The starting design was a 63-residue minibinder, modelled with its fifth strand paired against a strand of the target, a DUF4262 domain-containing protein from Erythrobacteraceae. All structures and effects on binding described here were computed, not measured.

Target sequence: MARQAHAGVGMLQRFRDWIDDARLQAHDSSLLKKIKKFGWTATYVYGDGDEDHQDFAYTLGFSDFAAPELIVFNFDPQLVNGLFWQYFEYQKSGRGLVDGLVFRIPEMDGFECTLRKAVKPQTWERHVFDTIRYSRMQGRGNRPEVMQIVWPSAATGQYPWSPGCPETVITSQPALFEGNPPAGAPMVDLPL

Starting binder sequence: GLRFTLTVTYSDDGATVTVDAVDDDGRPIPVEIVYQSEREVLVTIEHGRDVFNLLVKLKPPAR

Structure prediction before any mutation:
Amino acid sequence: MARQAHAGVGMLQRFRDWIDDARLQAHDSSLLKKIKKFGWTATYVYGDGDEDHQDFAYTLGFSDFAAPELIVFNFDPQLVNGLFWQYFEYQKSGRGLVDGLVFRIPEMDGFECTLRKAVKPQTWERHVFDTIRYSRMQGRGNRPEVMQIVWPSAATGQYPWSPGCPETVITSQPALFEGNPPAGAPMVDLPL
Amino acid sequence: GLRFTLTVTYSDDGATVTVDAVDDDGRPIPVEIVYQSEREVLVTIEHGRDVFNLLVKLKPPAR
């Protein structure tokens, strides 16, 4: 039996809108508590079943420190959390998160990643929704600055912008950046 | 770092899910379900300073 949907479509849409608003408020309230407690937090997005969307994670709260927010695709969430903390502490020490910055962790046997400035609109249109809402709440607009953490092939050390980079490394990481990293960008060895 | 495995289990009527986390030793890790809808669930795992706000996209039934 078609429920009241045919006769009360306008009222049903308003009810669904109200439920969606309440869920969004619970979502945002939970994230705001974590930002208050730790200075930042991150959303880890997994599973969509129907589309080959890459899993990804991104931060909110870095902008409170005049730093860009971070995003990373298809990487181990426990390692991602540690990386986000390393970048957070690095920027708090007064050093900037800049396009091309390379972090190396010698204790992880050659682990390395590179920050790239996100410039493509899909960054804000498809991915960092919690960060945008937080930016609006703080009066900072709809397009907070974002850097993508880009990881290279574990087997070859090649990045998506390097000739010969394995296709799986490229397709696992939608490029939100353009071109090659700037010449002379800093490289930092981090303790574990 | 904390390593864990999530298991998402649907209720018999498909209207709700449960989310459980276990560590590498099979021990349960506390999980807070912040909200749930037909399309996604937001859960939080907090362990020390490590916070995982997991937005798990739910695949609708194939029909």

Binder N53, L55 and K57 made backbone hydrogen bonds with target Y44 and Y46. Binder V34, Y35, S37, L42, E46 and V51 lay along the helical stretch from target R23 to F38, where E46 formed salt bridges with target K34 and K37. Binder R49, D50 and F52 met another helical patch, around target N81 and W85.

The first mutant, D to H at position 50, ranked far lower than the starting design. The aspartate, on the fifth strand, had hydrogen-bonded to target N81 and rested against it, whereas histidine only grazed that residue. Binder E46 also lost its salt bridge to target K34. The short carboxylate probably met the asparagine amide in a way the bulkier ring could not.

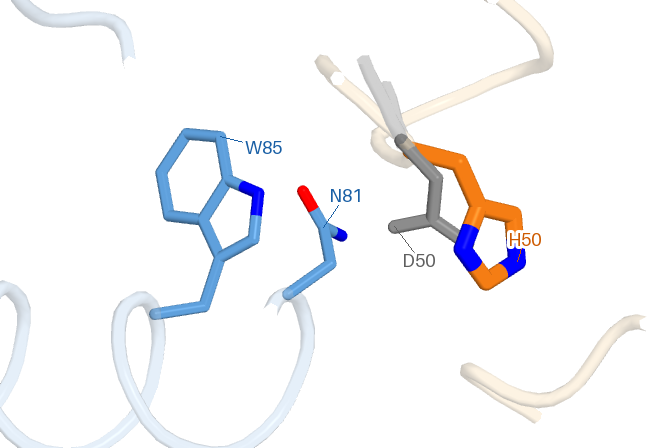
D to H at binder position 50, with the old side chain in gray, the new one in orange, and target N81 and W85 in blue. The close-ups each come from a single predicted structure, whose polar contacts are dashed; the text goes by what most predictions agree on, which may be fewer bonds.

L to F at position 42 was predicted to improve binding. From the fourth strand, leucine had touched target H27; phenylalanine kept that contact and also reached target L31, apparently covering more of the helix with nonpolar surface. This mutant became the best design so far and the basis for the following mutations.

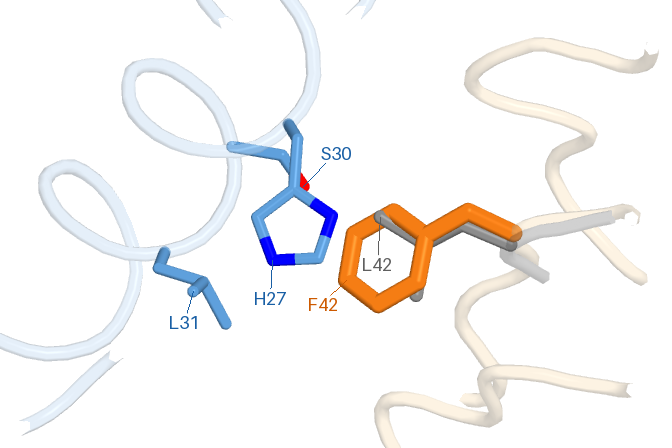
L to F at binder position 42, with target H27, S30 and L31.

With R to D at position 3, the modelled interface deteriorated. In the best design so far, this first-strand arginine formed a salt bridge with target D76 and lay against Q78. Aspartate found no lasting partner, and new contacts from binder L2 to target Q78 and N81 did not compensate. A negative charge may have been unwelcome near target D76, and arginine was retained.

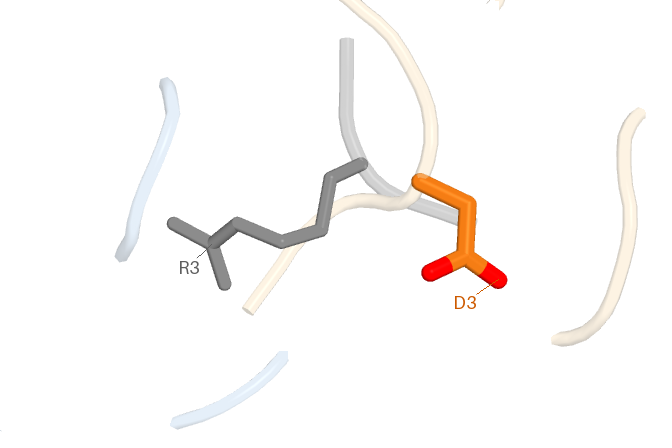
R to D at binder position 3, with the old binder overlaid on the new pose.

L to I at position 54 was predicted to be tolerated, without benefit. Leucine had contacted target Y44, and isoleucine contacted Y46 instead. Trading one tyrosine for the other seemed an even exchange for this fifth-strand residue, and the mutation was not kept.

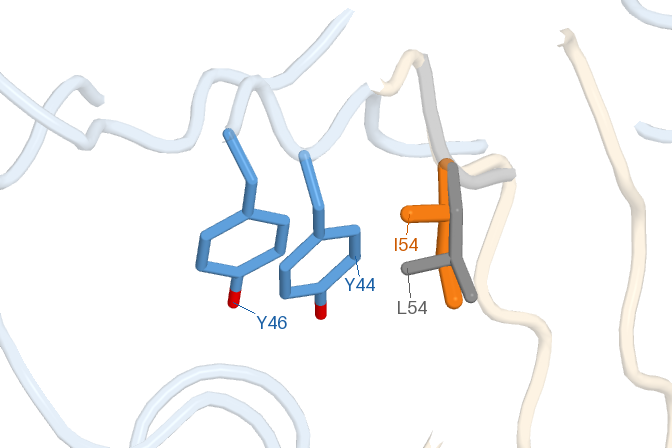
L to I at binder position 54, with target Y44 and Y46.

Y to R at position 35 ranked about level with the best design so far and was not adopted. Like the third-strand tyrosine, arginine lay against target R23 and H27, presumably through its long aliphatic stem. It added a hydrogen bond to H27, while binder S37 lost contact with target R23.

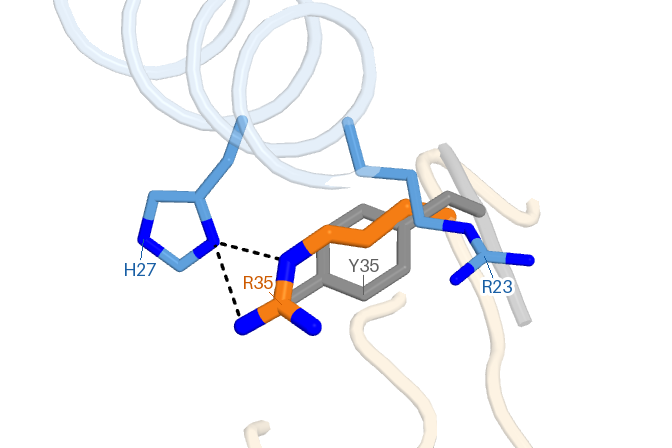
Y to R at binder position 35, with target R23 and H27.

K to R at position 59 left predicted binding essentially unchanged. The loop lysine had no consistent contact, whereas arginine formed a salt bridge with target D48. Ion pairs on flexible loops often contribute little, which may explain the result. Lysine stayed.

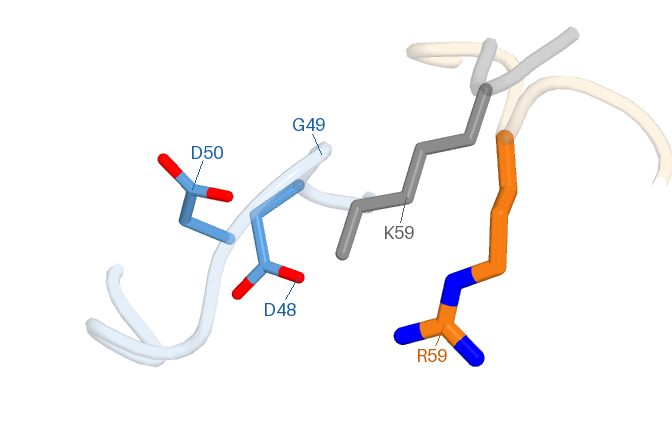
K to R at binder position 59, with target residues D48, G49 and D50.

Y to Q at position 35 scored on a par with the best design so far and was set aside. Glutamine replaced the ring's packing against target R23 and H27 with a hydrogen bond to the H27 backbone, suggesting that an aromatic side chain was not required.

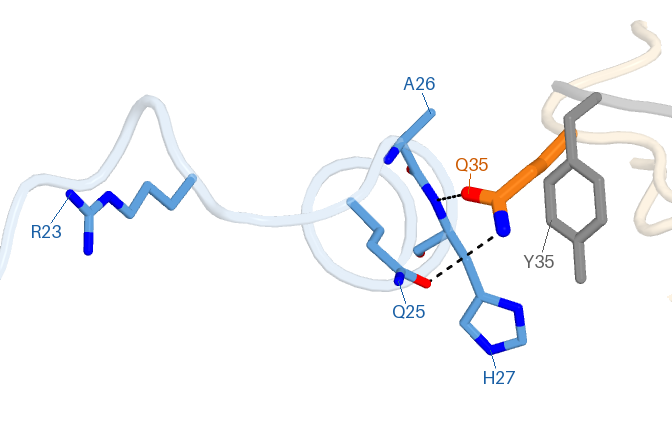
Y to Q at binder position 35, with target R23, Q25, A26 and H27.

V to L at position 51 was predicted to impair binding. Valine, on the fifth strand, had sat against target K34 and F38. Leucine kept F38 but left K34 for W40 and W85, and its backbone bonded to target N81. Meanwhile, the salt bridge from binder E46 to target K34 disappeared. The longer side chain probably disturbed a close fit, and valine was kept.

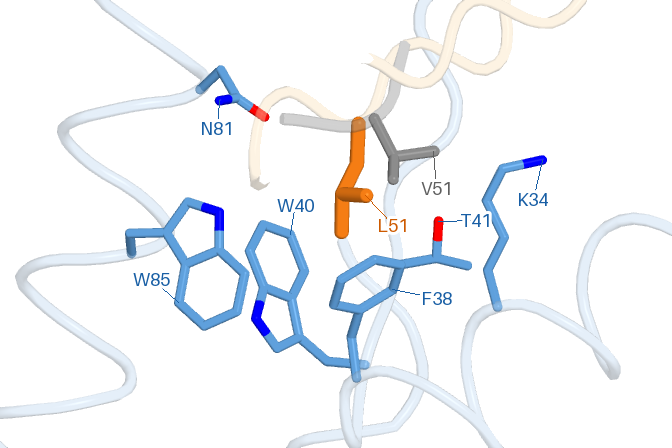
V to L at binder position 51, with target K34, F38, W40, T41, N81 and W85.

After L to F at position 55, the modelled interface was neither better nor worse, and leucine remained. Phenylalanine gave up the contact with target V45 but preserved the backbone hydrogen bonds to Y44 and Y46. Strand pairing appeared to matter more here than side-chain packing.

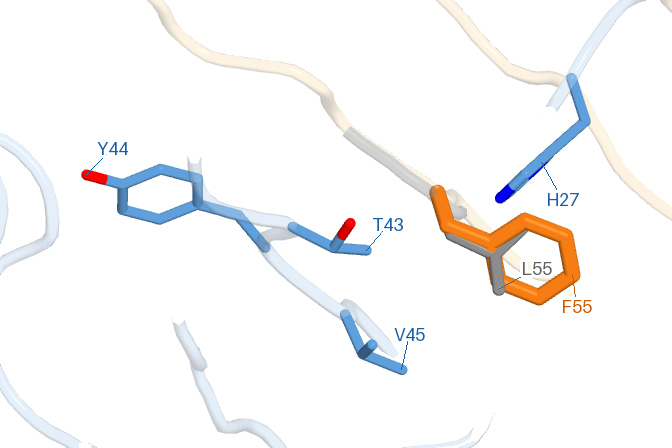
L to F at binder position 55, with target H27, T43, Y44 and V45.

Y to A at position 35 was predicted to be tolerated, although it was not carried forward. Alanine lost the contact with target H27 and only brushed R23, while binder K57 gained a contact with target V45. That the ring could be removed at so little cost implied that it contributed little.

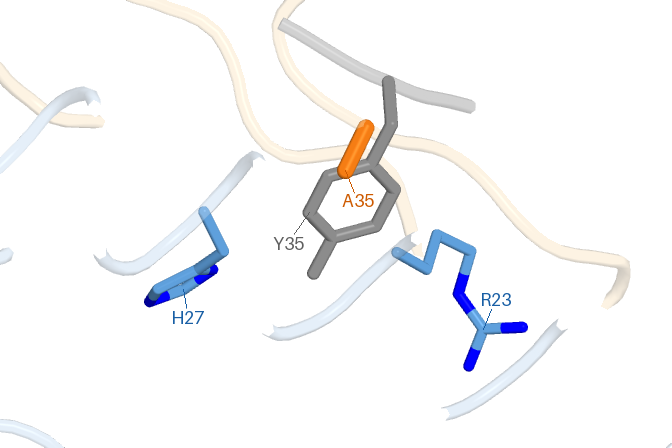
Y to A at binder position 35, with target R23 and H27.

F to Q at position 42 scored below the best design so far. Glutamine still touched target H27, and even hydrogen-bonded to it, but did not reach L31. Leucine had also missed L31 and ranked below phenylalanine, which pointed to this hydrophobic contact as the likely advantage of the ring. Phenylalanine was retained.

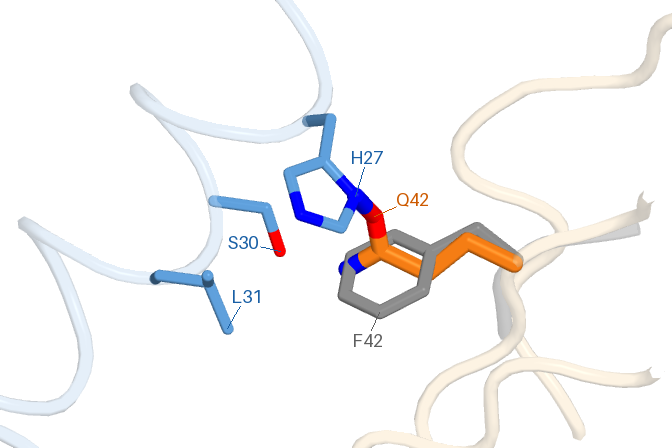
F to Q at binder position 42, with target H27, S30 and L31.

Y to F at position 35 was predicted to be severely damaging and was discarded. Packing against target R23 and H27 gave way to a backbone hydrogen bond to R23. Binder R3, V34 and S37 also parted from target D76, S30 and R23, respectively, suggesting a shifted pose. The contacts did not reveal why: arginine, glutamine and alanine also lacked the tyrosine hydroxyl and had been tolerated.

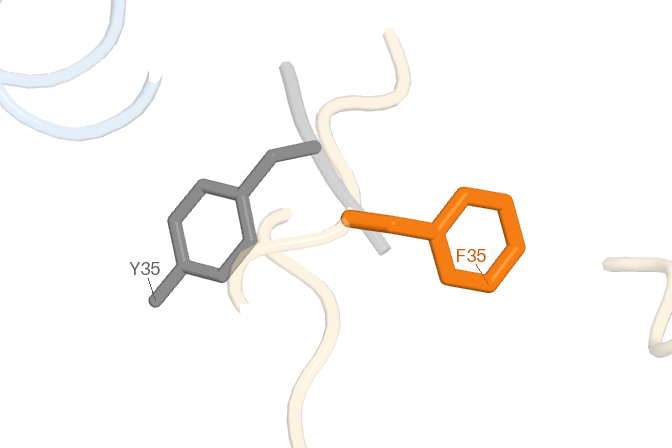
Y to F at binder position 35, with the old binder overlaid on the new pose.

The mutant with F to Q at position 52 ranked lower than the best design so far. The fifth-strand phenylalanine had spanned target Y44, Q78 and N81, whereas glutamine held only Y44. The salt bridges from binder R3 to target D76 and from binder E46 to target K34 were lost as well. A broad ring seemed better suited to bridging the target's strand and helix, and it was kept.

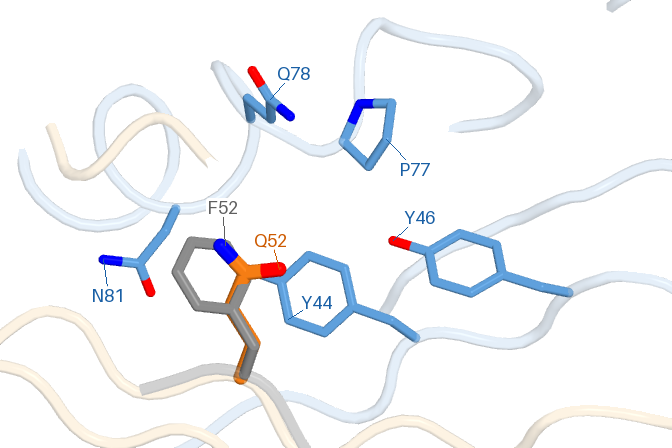
F to Q at binder position 52, with target Y44, Y46, P77, Q78 and N81.

V to F at position 34 was predicted to be damaging. Valine, on the third strand, had nestled against target A26 and S30, but phenylalanine touched only S30, and binder S37 came away from target R23. The ring was probably too large to sit so close to the helix. Valine stayed.

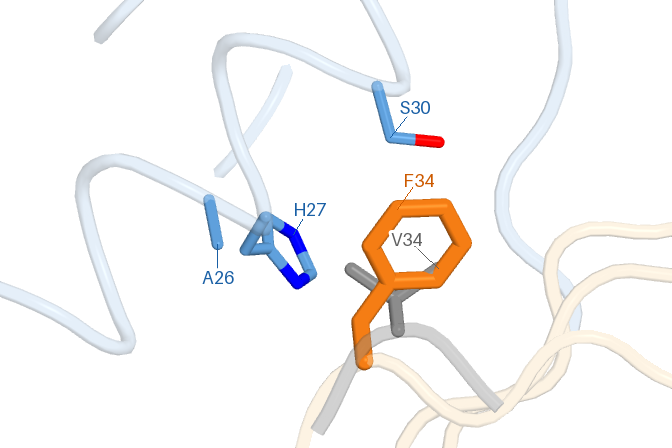
V to F at binder position 34, with target A26, H27 and S30.

K to Y at position 57 made no appreciable difference to predicted binding and was not taken up. The fifth-strand lysine had lain against target Y46, G47 and D48, whereas tyrosine lay against V45, G47 and H53. Both kept the backbone hydrogen bond with target Y46, which was plausibly this position's main contribution.

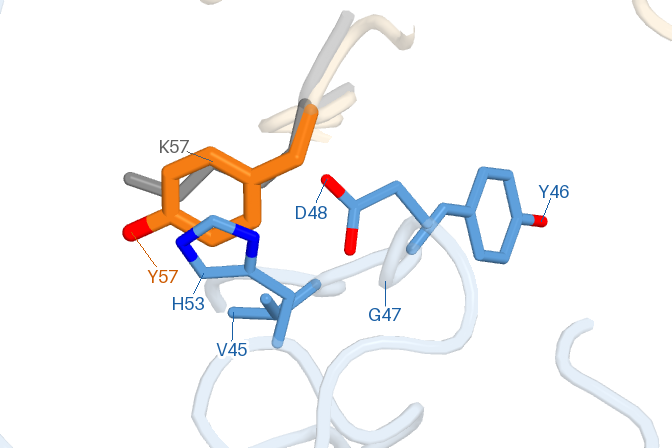
K to Y at binder position 57, with target V45, Y46, G47, D48 and H53.

Y to E at position 10 was predicted to be advantageous and was carried forward. Neither side chain at this first-strand site made a persistent contact with the target, so there was no direct explanation. Elsewhere, binder F4, L6 and E46 gained packing against target P77, Y46 and K37, respectively. Binder R3 lost its salt bridge to target D76, and binder S37 and D50 lost packing against target R23 and N81. The benefit may have come indirectly, from a change in how the binder was seated.

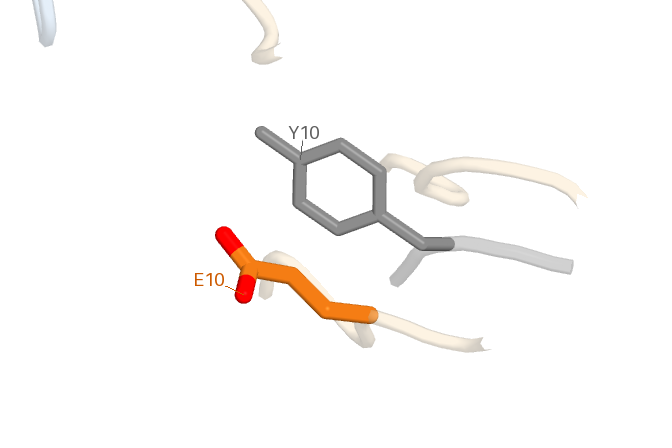
Y to E at binder position 10, with the old binder overlaid on the new pose.

The best design overall combined L to F at position 42 with Y to E at position 10. It ranked far above the starting design, and its interface was predicted with confidence.

Final binder sequence: GLRFTLTVTESDDGATVTVDAVDDDGRPIPVEIVYQSEREVFVTIEHGRDVFNLLVKLKPPAR

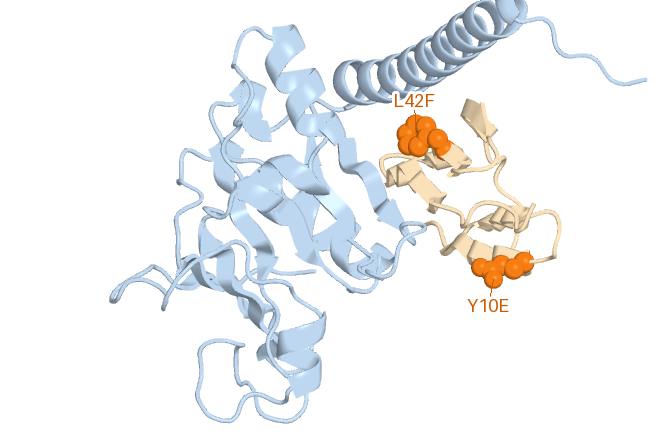
The whole final complex, with the target in pale blue, the binder in pale orange, and the mutated binder side chains E10 and F42 as orange spheres.

Taken together, the predictions favored a binder that paired its backbone with target Y44 and Y46 through positions 53, 55 and 57, with some side-chain freedom at 54, 55 and 57. Around that strand, they favored phenylalanine at binder position 42, against target H27 and L31, and at 52, between target Y44 and the helix bearing Q78 and N81. They also preferred compact valines at binder positions 34 and 51, aspartate at 50 for its hydrogen bond to target N81 and, for unclear reasons, glutamate at 10. They disfavored larger side chains at 34 and 51, glutamine in place of either interface ring at 42 or 52, histidine at 50, aspartate at 3, and phenylalanine at the otherwise permissive position 35. Added polar contacts at 35 and 59 brought no predicted gain, so the models appeared chiefly to reward well-sized nonpolar side chains around an intact strand pairing.